Client: My target is the UPF0235 protein BMS_0696 from Halobacteriovorax marinus, possibly just one domain of it: MQAYKIECSDSYLSFELNIWAKPGAKVEKSIVGDEGEIIIYIKERPIDGQANKAFIKYLAAQLSITKSSVSLSRGSKSRFKRFSFQFTFTDRKDFDYYFKKINLFLNND

The starting binder is this nanobody: QVQLVESGGGSAQPGGSLRLSCAVSGSTSNIIVMGWFRQAPGKQRELVARIYSLDGSTNYADSVKGRFTISRDNGWNTVYLQSNSLKPEDSAVYYCNVSKSSEIRINLDSYWGQGTQVTVSS

Predicted structure:
Amino acid sequence: MQAYKIECSDSYLSFELNIWAKPGAKVEKSIVGDEGEIIIYIKERPIDGQANKAFIKYLAAQLSITKSSVSLSRGSKSRFKRFSFQFTFTDRKDFDYYFKKINLFLNND
Amino acid sequence: QVQLVESGGGSAQPGGSLRLSCAVSGSTSNIIVMGWFRQAPGKQRELVARIYSLDGSTNYADSVKGRFTISRDNGWNTVYLQSNSLKPEDSAVYYCNVSKSSEIRINLDSYWGQGTQVTVSS
């Protein structure tokens, strides 16, 4: 239920992430459940795609990437959503940079 | 869980060569990158070379470009560092590193060997 289809070369890292979506929450946060599921809470209500945009914004912020690097690939009208990520490396944002960001987000340690 | 065993370190004269090997065993599925790092006394650990599992692309520190070559054997999960034209500045403990993902839990895990000493005499 976690990071899937991980692809990495010297120039990019990409993967997909399945989440359980909780729009309309009082606080924004993410939790890794006992079975490794990822649950993401956002404040936006599930109205006219507003929540989907908010999930993209939240994920991009957590990984310090642009919103255009995150897309919703499945589950537009579902609580179970799949997001696709692609990170093109630069001198400052290389493999180590993204590896660390992903681990902090996913493991919440 | 992954175990890394480095070998091939030792002493060399300037201009000499050493071939480092790193055997990767245990749960070796979903390896995304293998590499070599080094650390000299009083310095930070630094990247030497990486090889990516997707397409075999590679990445080298500027200080070793043209002198060192990273490679791997597909069937044995082994990574090599052919270290040519050695200089005293290459003296360091060399560490093998593997990064992988879990199939069951979301983890991008990093594993390190115990290191092998390379000493290039002046």

How does it sit?

Consultant: Every structure here is predicted, and every effect rests on a model's assessment of the interface rather than a measurement. Numbering is sequential along each chain, with no antibody scheme.

The binder's CDR2 lies along the target's Glu7 to Asp10, while its Arg50 forms a salt bridge with target Asp96. Ile32 and Val33 of CDR1 meet Phe95 on the same target helix. CDR3 follows that helix past Phe99, Ile102, Asn103 and Leu106, and also reaches the target's N-terminus.

Client: With R50Y, does the binder become less sticky toward the target?

Consultant: Arg50 rests against target Phe95 as well as pairing with Asp96. Yes, this candidate is predicted to be far less sticky, with no reliable pose. Tyrosine has no positive charge, so the lost salt bridge is a likely cause.

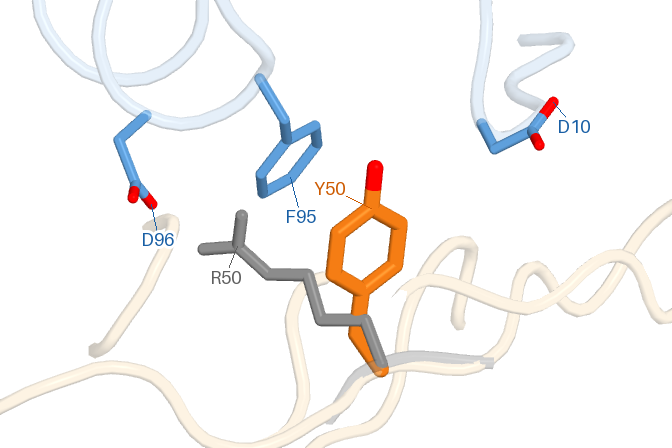
R50Y overlaid on the parent pose near target Phe95 and Asp96, with the old side chain gray, the new one orange and target residues blue. In every panel, a dashed line is a polar contact in that particular model; some don't hold up in repeat predictions, and the text doesn't count them.

Client: Binder Tyr52 covers target Cys8, Ser9 and Asp10. What's the effect of Y52N?

Consultant: Negative, and strongly so in the prediction, which cannot place the binder with confidence. Asparagine probably cannot replace the ring's broad packing surface.

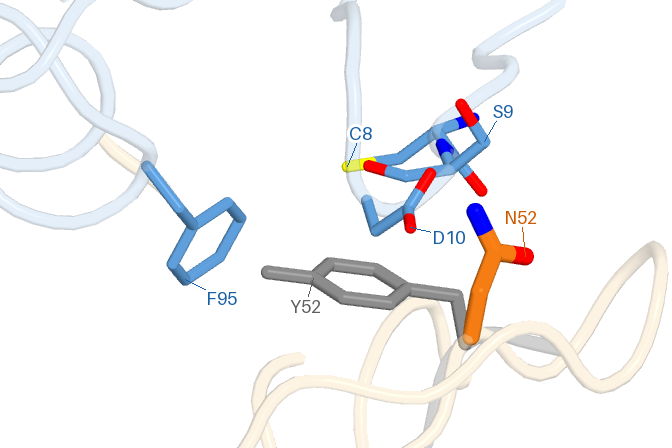
Y52N on the parent pose, beside target Cys8, Ser9 and Asp10.

Client: Characterise the outcome of Y52D, S101Y and S110T together.

Consultant: Besides that ring, these replace Ser101, against target Ile6, and Ser110, against target Phe99. Predicted binding is severely impaired and the pose uncertain. Putting aspartate beside target Asp10 may add repulsion to lost packing, but the changes cannot be separated.

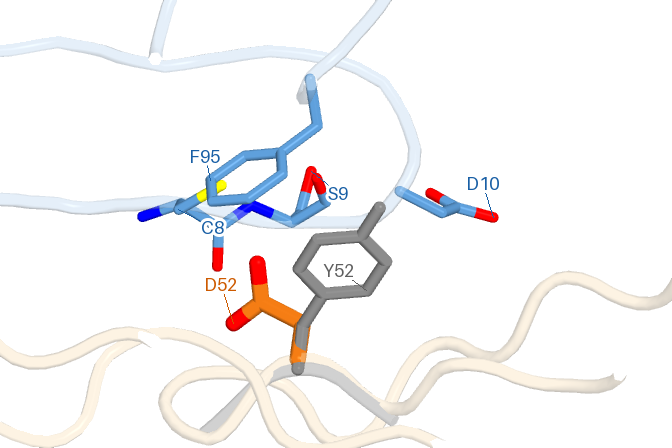
Y52D on the parent pose, near target Cys8 to Asp10.

Client: Is the binder less sticky with L54I and L108W?

Consultant: Leu54 touches target Glu7, Cys8 and Tyr12, while Leu108 meets target Phe99 and Ile102 and hydrogen-bonds through its backbone to Asn103. Yes, it is predicted to be less sticky. Ile54 touches target Glu7 and Ser9, and Trp108 meets target Ile6, Leu13, Phe95 and Phe99 without that hydrogen bond. Either new shape may unseat its loop.

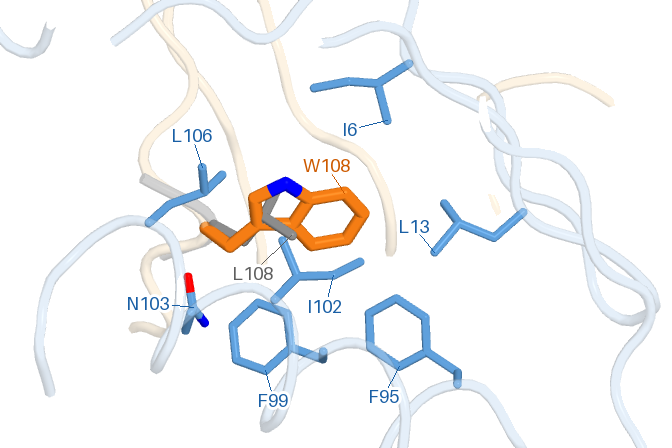
L108W among target Ile6, Leu13, Phe95 and Phe99.

Client: What about Y52K with S110F, replacing the ring on target Cys8 to Asp10 and the serine on target Phe99?

Consultant: Negative, by a wide predicted margin, and no trustworthy pose emerges. Lysine might seem to suit target Asp10, but losing the ring probably matters more. Phe110 may also contribute.

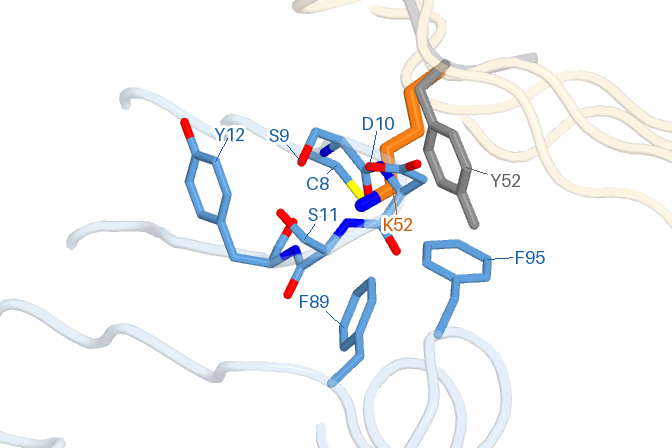
Y52K on the parent pose, near target Cys8 to Tyr12.

Client: Characterise R50W, T58N and R105Y.

Consultant: Arg50 holds the salt bridge, whereas Thr58 only grazes target Asp10 and Arg105 target Gln2. Modelled binding is greatly impaired, with no settled placement. Losing Arg50 could be enough to explain it.

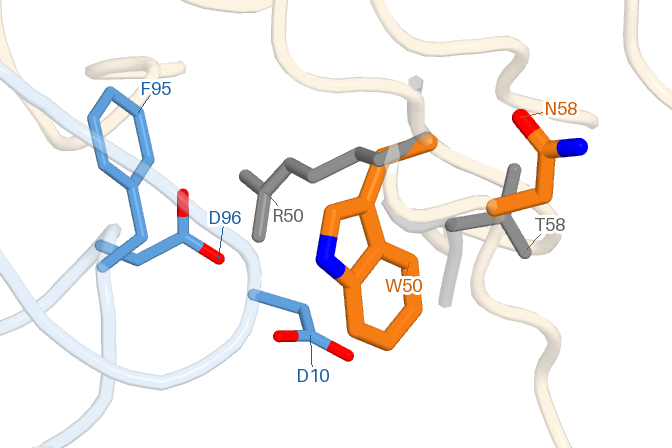
R50W and T58N on the parent pose, with target Asp10, Phe95 and Asp96.

Client: Do D55S, T58A and R105E make it less sticky?

Consultant: The original residues merely brush target Ser9, Asp10 and Gln2, respectively. Yes, it is predicted to be much less sticky, and the pose is unreliable. Such light contacts don't explain the loss.

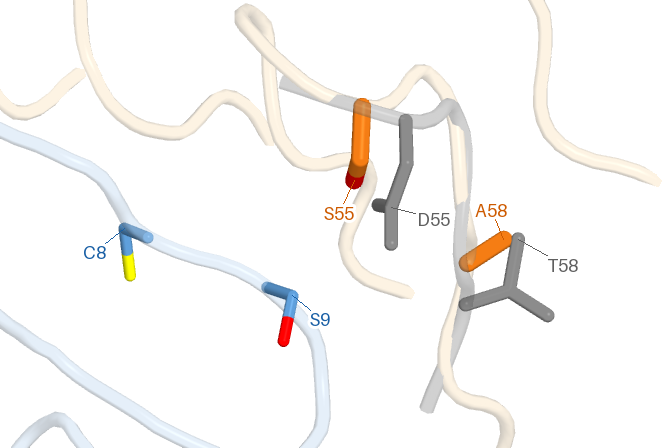
D55S and T58A, with target Cys8 and Ser9.

Client: What's the effect of R50L with S99N?

Consultant: Arg50 pairs with target Asp96, and binder Ser99 sits against target Phe95 and Phe99. The computed effect is strongly negative, leaving no dependable pose. The bridging charge is gone again, and asparagine may also crowd the two rings.

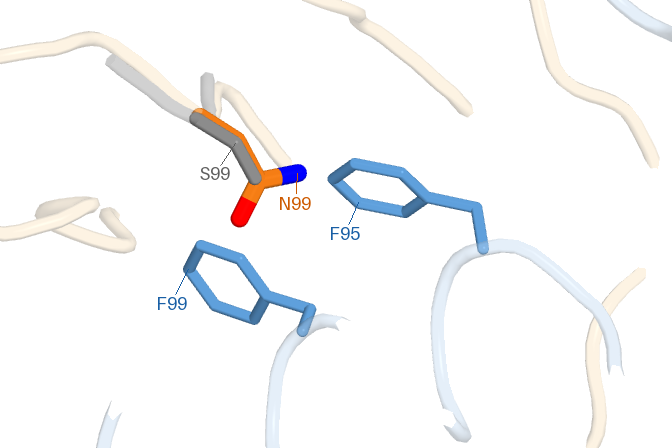
S99N beside target Phe95 and Phe99.

Client: Characterise I106V, where the binder's isoleucine touches target Gln2, Ala3 and Leu106.

Consultant: Predicted binding is improved, so this becomes the parent sequence. Val106 keeps target Leu106 and now meets target Tyr4, Val32, Gly36 and Ile38. Elsewhere, binder Leu54 gains a backbone hydrogen bond with target Cys8. Being one carbon smaller may let valine settle into this largely hydrophobic patch.

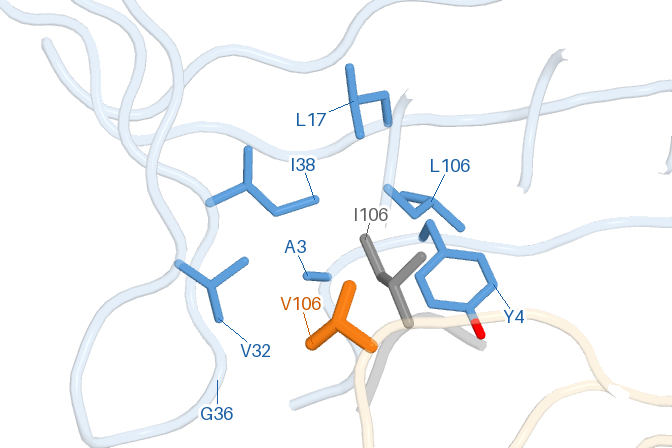
I106V among target Tyr4, Val32, Ile38 and Leu106.

Client: With V106N, L108I and D109Y, does it become less sticky?

Consultant: Val106 occupies that patch, Leu108 now touches target Tyr4, Ile6 and the helix from Phe99 to Leu106, and Asp109 skims target Phe99. Yes, less sticky in the prediction. Asn106 shifts to target Met1 and Ala3, Ile108 packs only against target Phe99 while keeping its backbone bond, and Tyr109 finds no steady partner. Reduced hydrophobic packing is the likely cost.

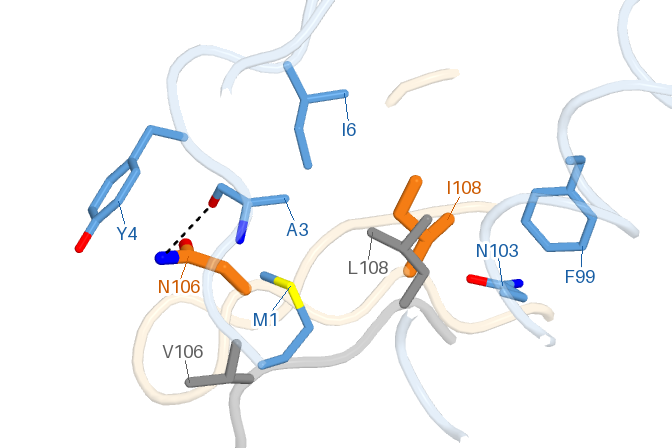
V106N and L108I near target Met1, Ala3 and Phe99, with the parent overlaid on the new pose.

Client: Briefly, what's the effect of Y52F with S110Q?

Consultant: Tyr52 covers target Cys8 to Asp10, and Ser110 touches target Phe99. The predicted effect is positive, and both changes enter the parent sequence. Those contacts persist, Phe52 adds target Phe95, and binder Ser102 gains a backbone hydrogen bond to target Gln2, though Leu54 loses its bond. A ring without the hydroxyl may suit Phe95 better, but neither change can claim the credit alone.

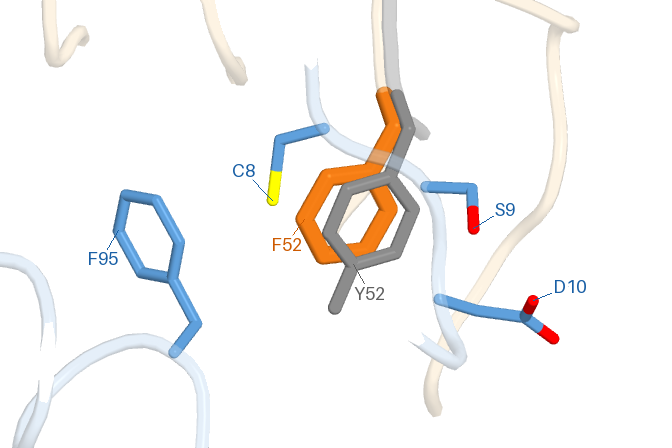
Y52F against target Cys8, Ser9, Asp10 and Phe95.

Client: Characterise S102D with E103P.

Consultant: The backbone of binder Ser102 bonds to target Gln2 and Tyr4, and binder Glu103 hardly reaches Gln2. Predicted binding is essentially unchanged, so the parent sequence stays. Asp102 keeps only the Tyr4 bond, while Pro103 leans on both target residues, perhaps compensating.

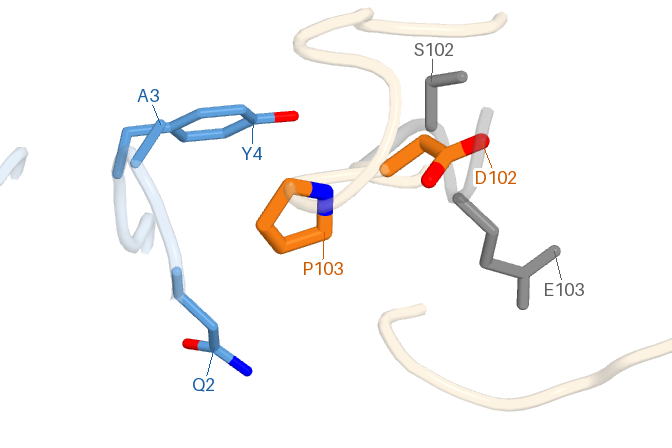
S102D and E103P near target Gln2 to Tyr4, with the parent overlaid on the new pose.

Client: Is it less sticky with L54A and E103P?

Consultant: Leu54 lies on target Glu7 and Cys8, and Glu103 grazes target Gln2. No, it is predicted to be about equally sticky, and neither change is kept. Ala54 retains both contacts and bonds backbone to backbone with Cys8, suggesting a large side chain is unnecessary. Pro103 has no steady contact, and binder Ser99 leaves target Phe95 and Phe99.

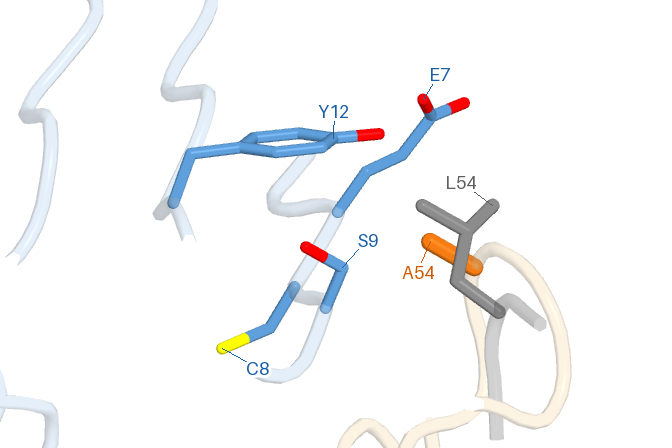
L54A beside target Glu7 and Cys8.

Client: And the effect of E103P alone, at that faint contact with target Gln2?

Consultant: Strongly negative, as modelled. Pro103 has no lasting partner, binder Asn59 leaves target Asp10, and Ser99 leaves both target phenylalanines. The previous candidate shares those losses, so they don't explain the drop. L54A and S102D may each offset a cost of the proline.

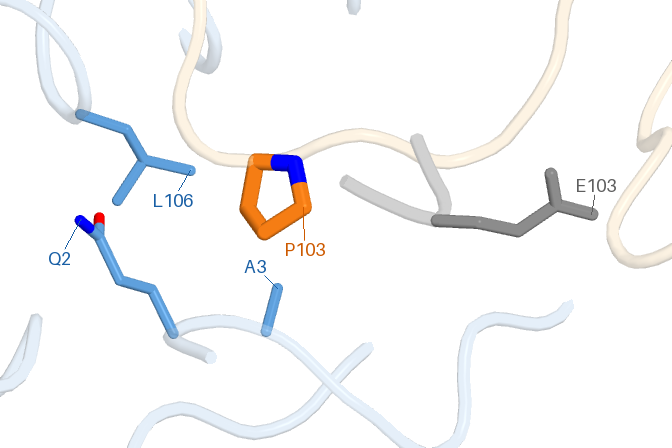
E103P with target Gln2, Ala3 and Leu106, the parent overlaid on the new pose.

Client: Characterise R50M with F52M.

Consultant: Both original residues touch target Phe95, with Arg50 also bridging to target Asp96 and Phe52 covering target Cys8 to Asp10. Expected binding is badly impaired, without a credible pose. Methionine supplies neither a charge nor a flat ring, and either absence could matter.

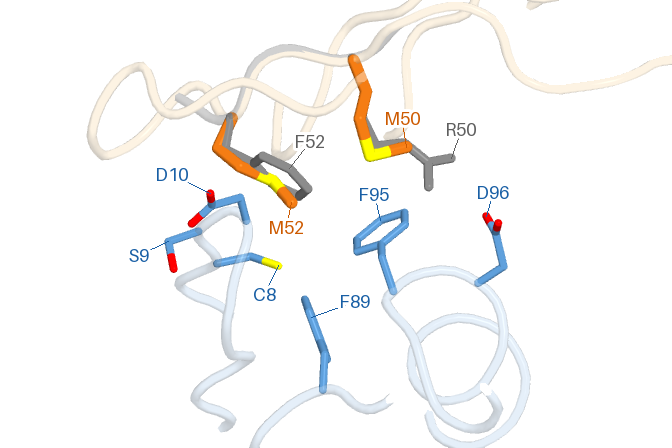
R50M and F52M on the parent pose, near target Asp10, Phe95 and Asp96.

Client: Do I32L, L54A and S101I make it less sticky?

Consultant: Ile32 touches target Ile6 and Phe95, Leu54 target Glu7 and Cys8, and Ser101 target Tyr4. No, it is predicted to become stickier, and all three join the parent sequence. Leu32 reaches target Cys8, Leu13 and Phe95, and Ile101 meets target Ala3 and Ile6. Binder Ser53 and Ala54 both form backbone bonds with Cys8, although Phe52 loses target Phe95. Extra hydrophobic packing and closer backbone pairing plausibly share the gain.

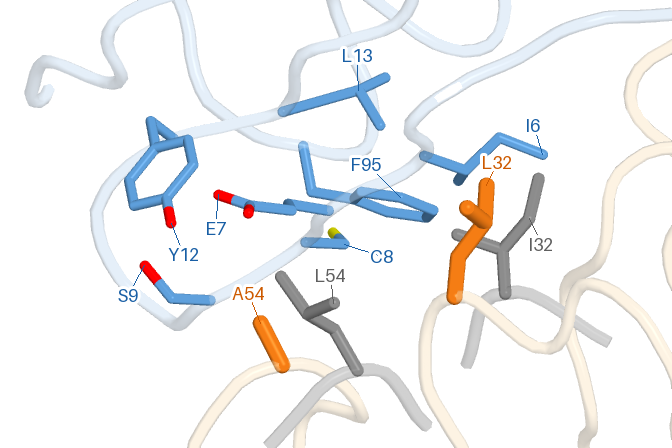
I32L and L54A near target Glu7, Cys8, Leu13 and Phe95.

Client: What does F52A do, given that the ring still covers target Cys8 to Asp10?

Consultant: Negative, in the prediction. Ala52 touches only target Ser9, which supports the idea that the ring's surface matters.

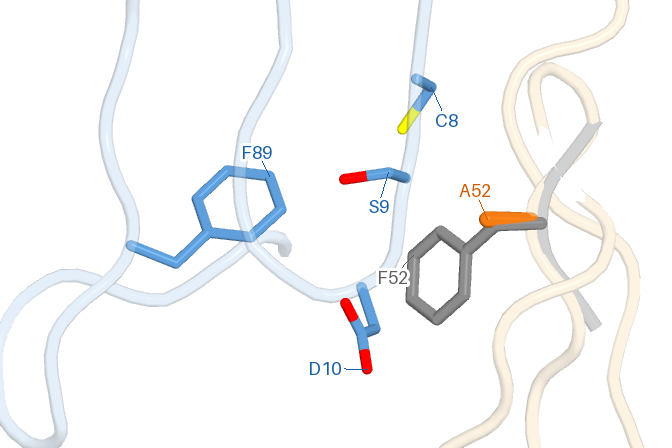
F52A beside target Cys8, Ser9 and Asp10.

Client: Characterise R50K with F52E, replacing the partner of target Asp96 and that same ring.

Consultant: Predicted binding is heavily impaired, and the placement is doubtful. Glutamate removes the ring and may repel target Asp10, so this doesn't tell us whether lysine alone could replace arginine.

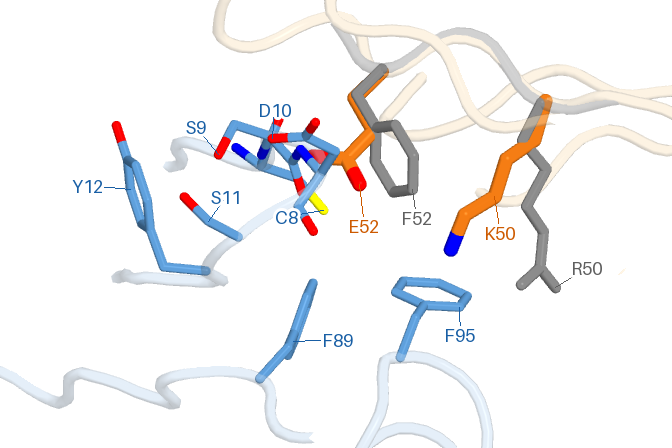
R50K and F52E on the parent pose, near target Cys8 to Tyr12 and Phe95.

Client: Which design comes out best overall?

Consultant: The one carrying I32L, Y52F, L54A, S101I, I106V and S110Q. It has a confident modelled interface and is predicted to bind far better than the start: QVQLVESGGGSAQPGGSLRLSCAVSGSTSNILVMGWFRQAPGKQRELVARIFSADGSTNYADSVKGRFTISRDNGWNTVYLQSNSLKPEDSAVYYCNVSKISEIRVNLDQYWGQGTQVTVSS

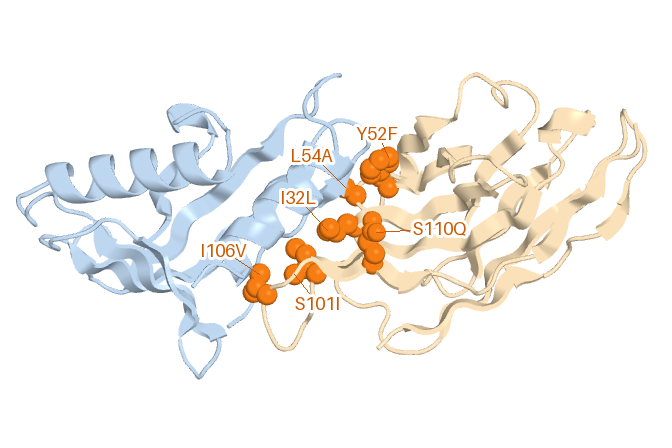
The final complex, with the target pale blue, the binder pale orange and the changed side chains as orange spheres.

Client: What does this target want from a binder?

Consultant: The predictions favor arginine at binder position 50, facing target Asp96, and an aromatic ring at 52, over target Cys8 to Asp10. Alanine suffices at 54, where the backbone pairs with target Cys8.

They also favor aliphatic side chains on the hydrophobic surface: Leu32 and Val33 at target Phe95, Ile101 at target Ala3 and Ile6, Leu108 at target Phe99 and Ile102, and Val106, which ends up between the target's N-terminus, Leu17 and Leu106. Gln110 is accommodated beside target Phe99. Of the retained changes, only I106V shows its benefit alone.

They argue against removing the charge at 50 or the ring at 52, and against proline at 103 on its own. Less certainly, because the changes come in groups, they discourage a polar residue at 106, a bulkier or beta-branched one at 108, and altering 55, 58 and 105 together.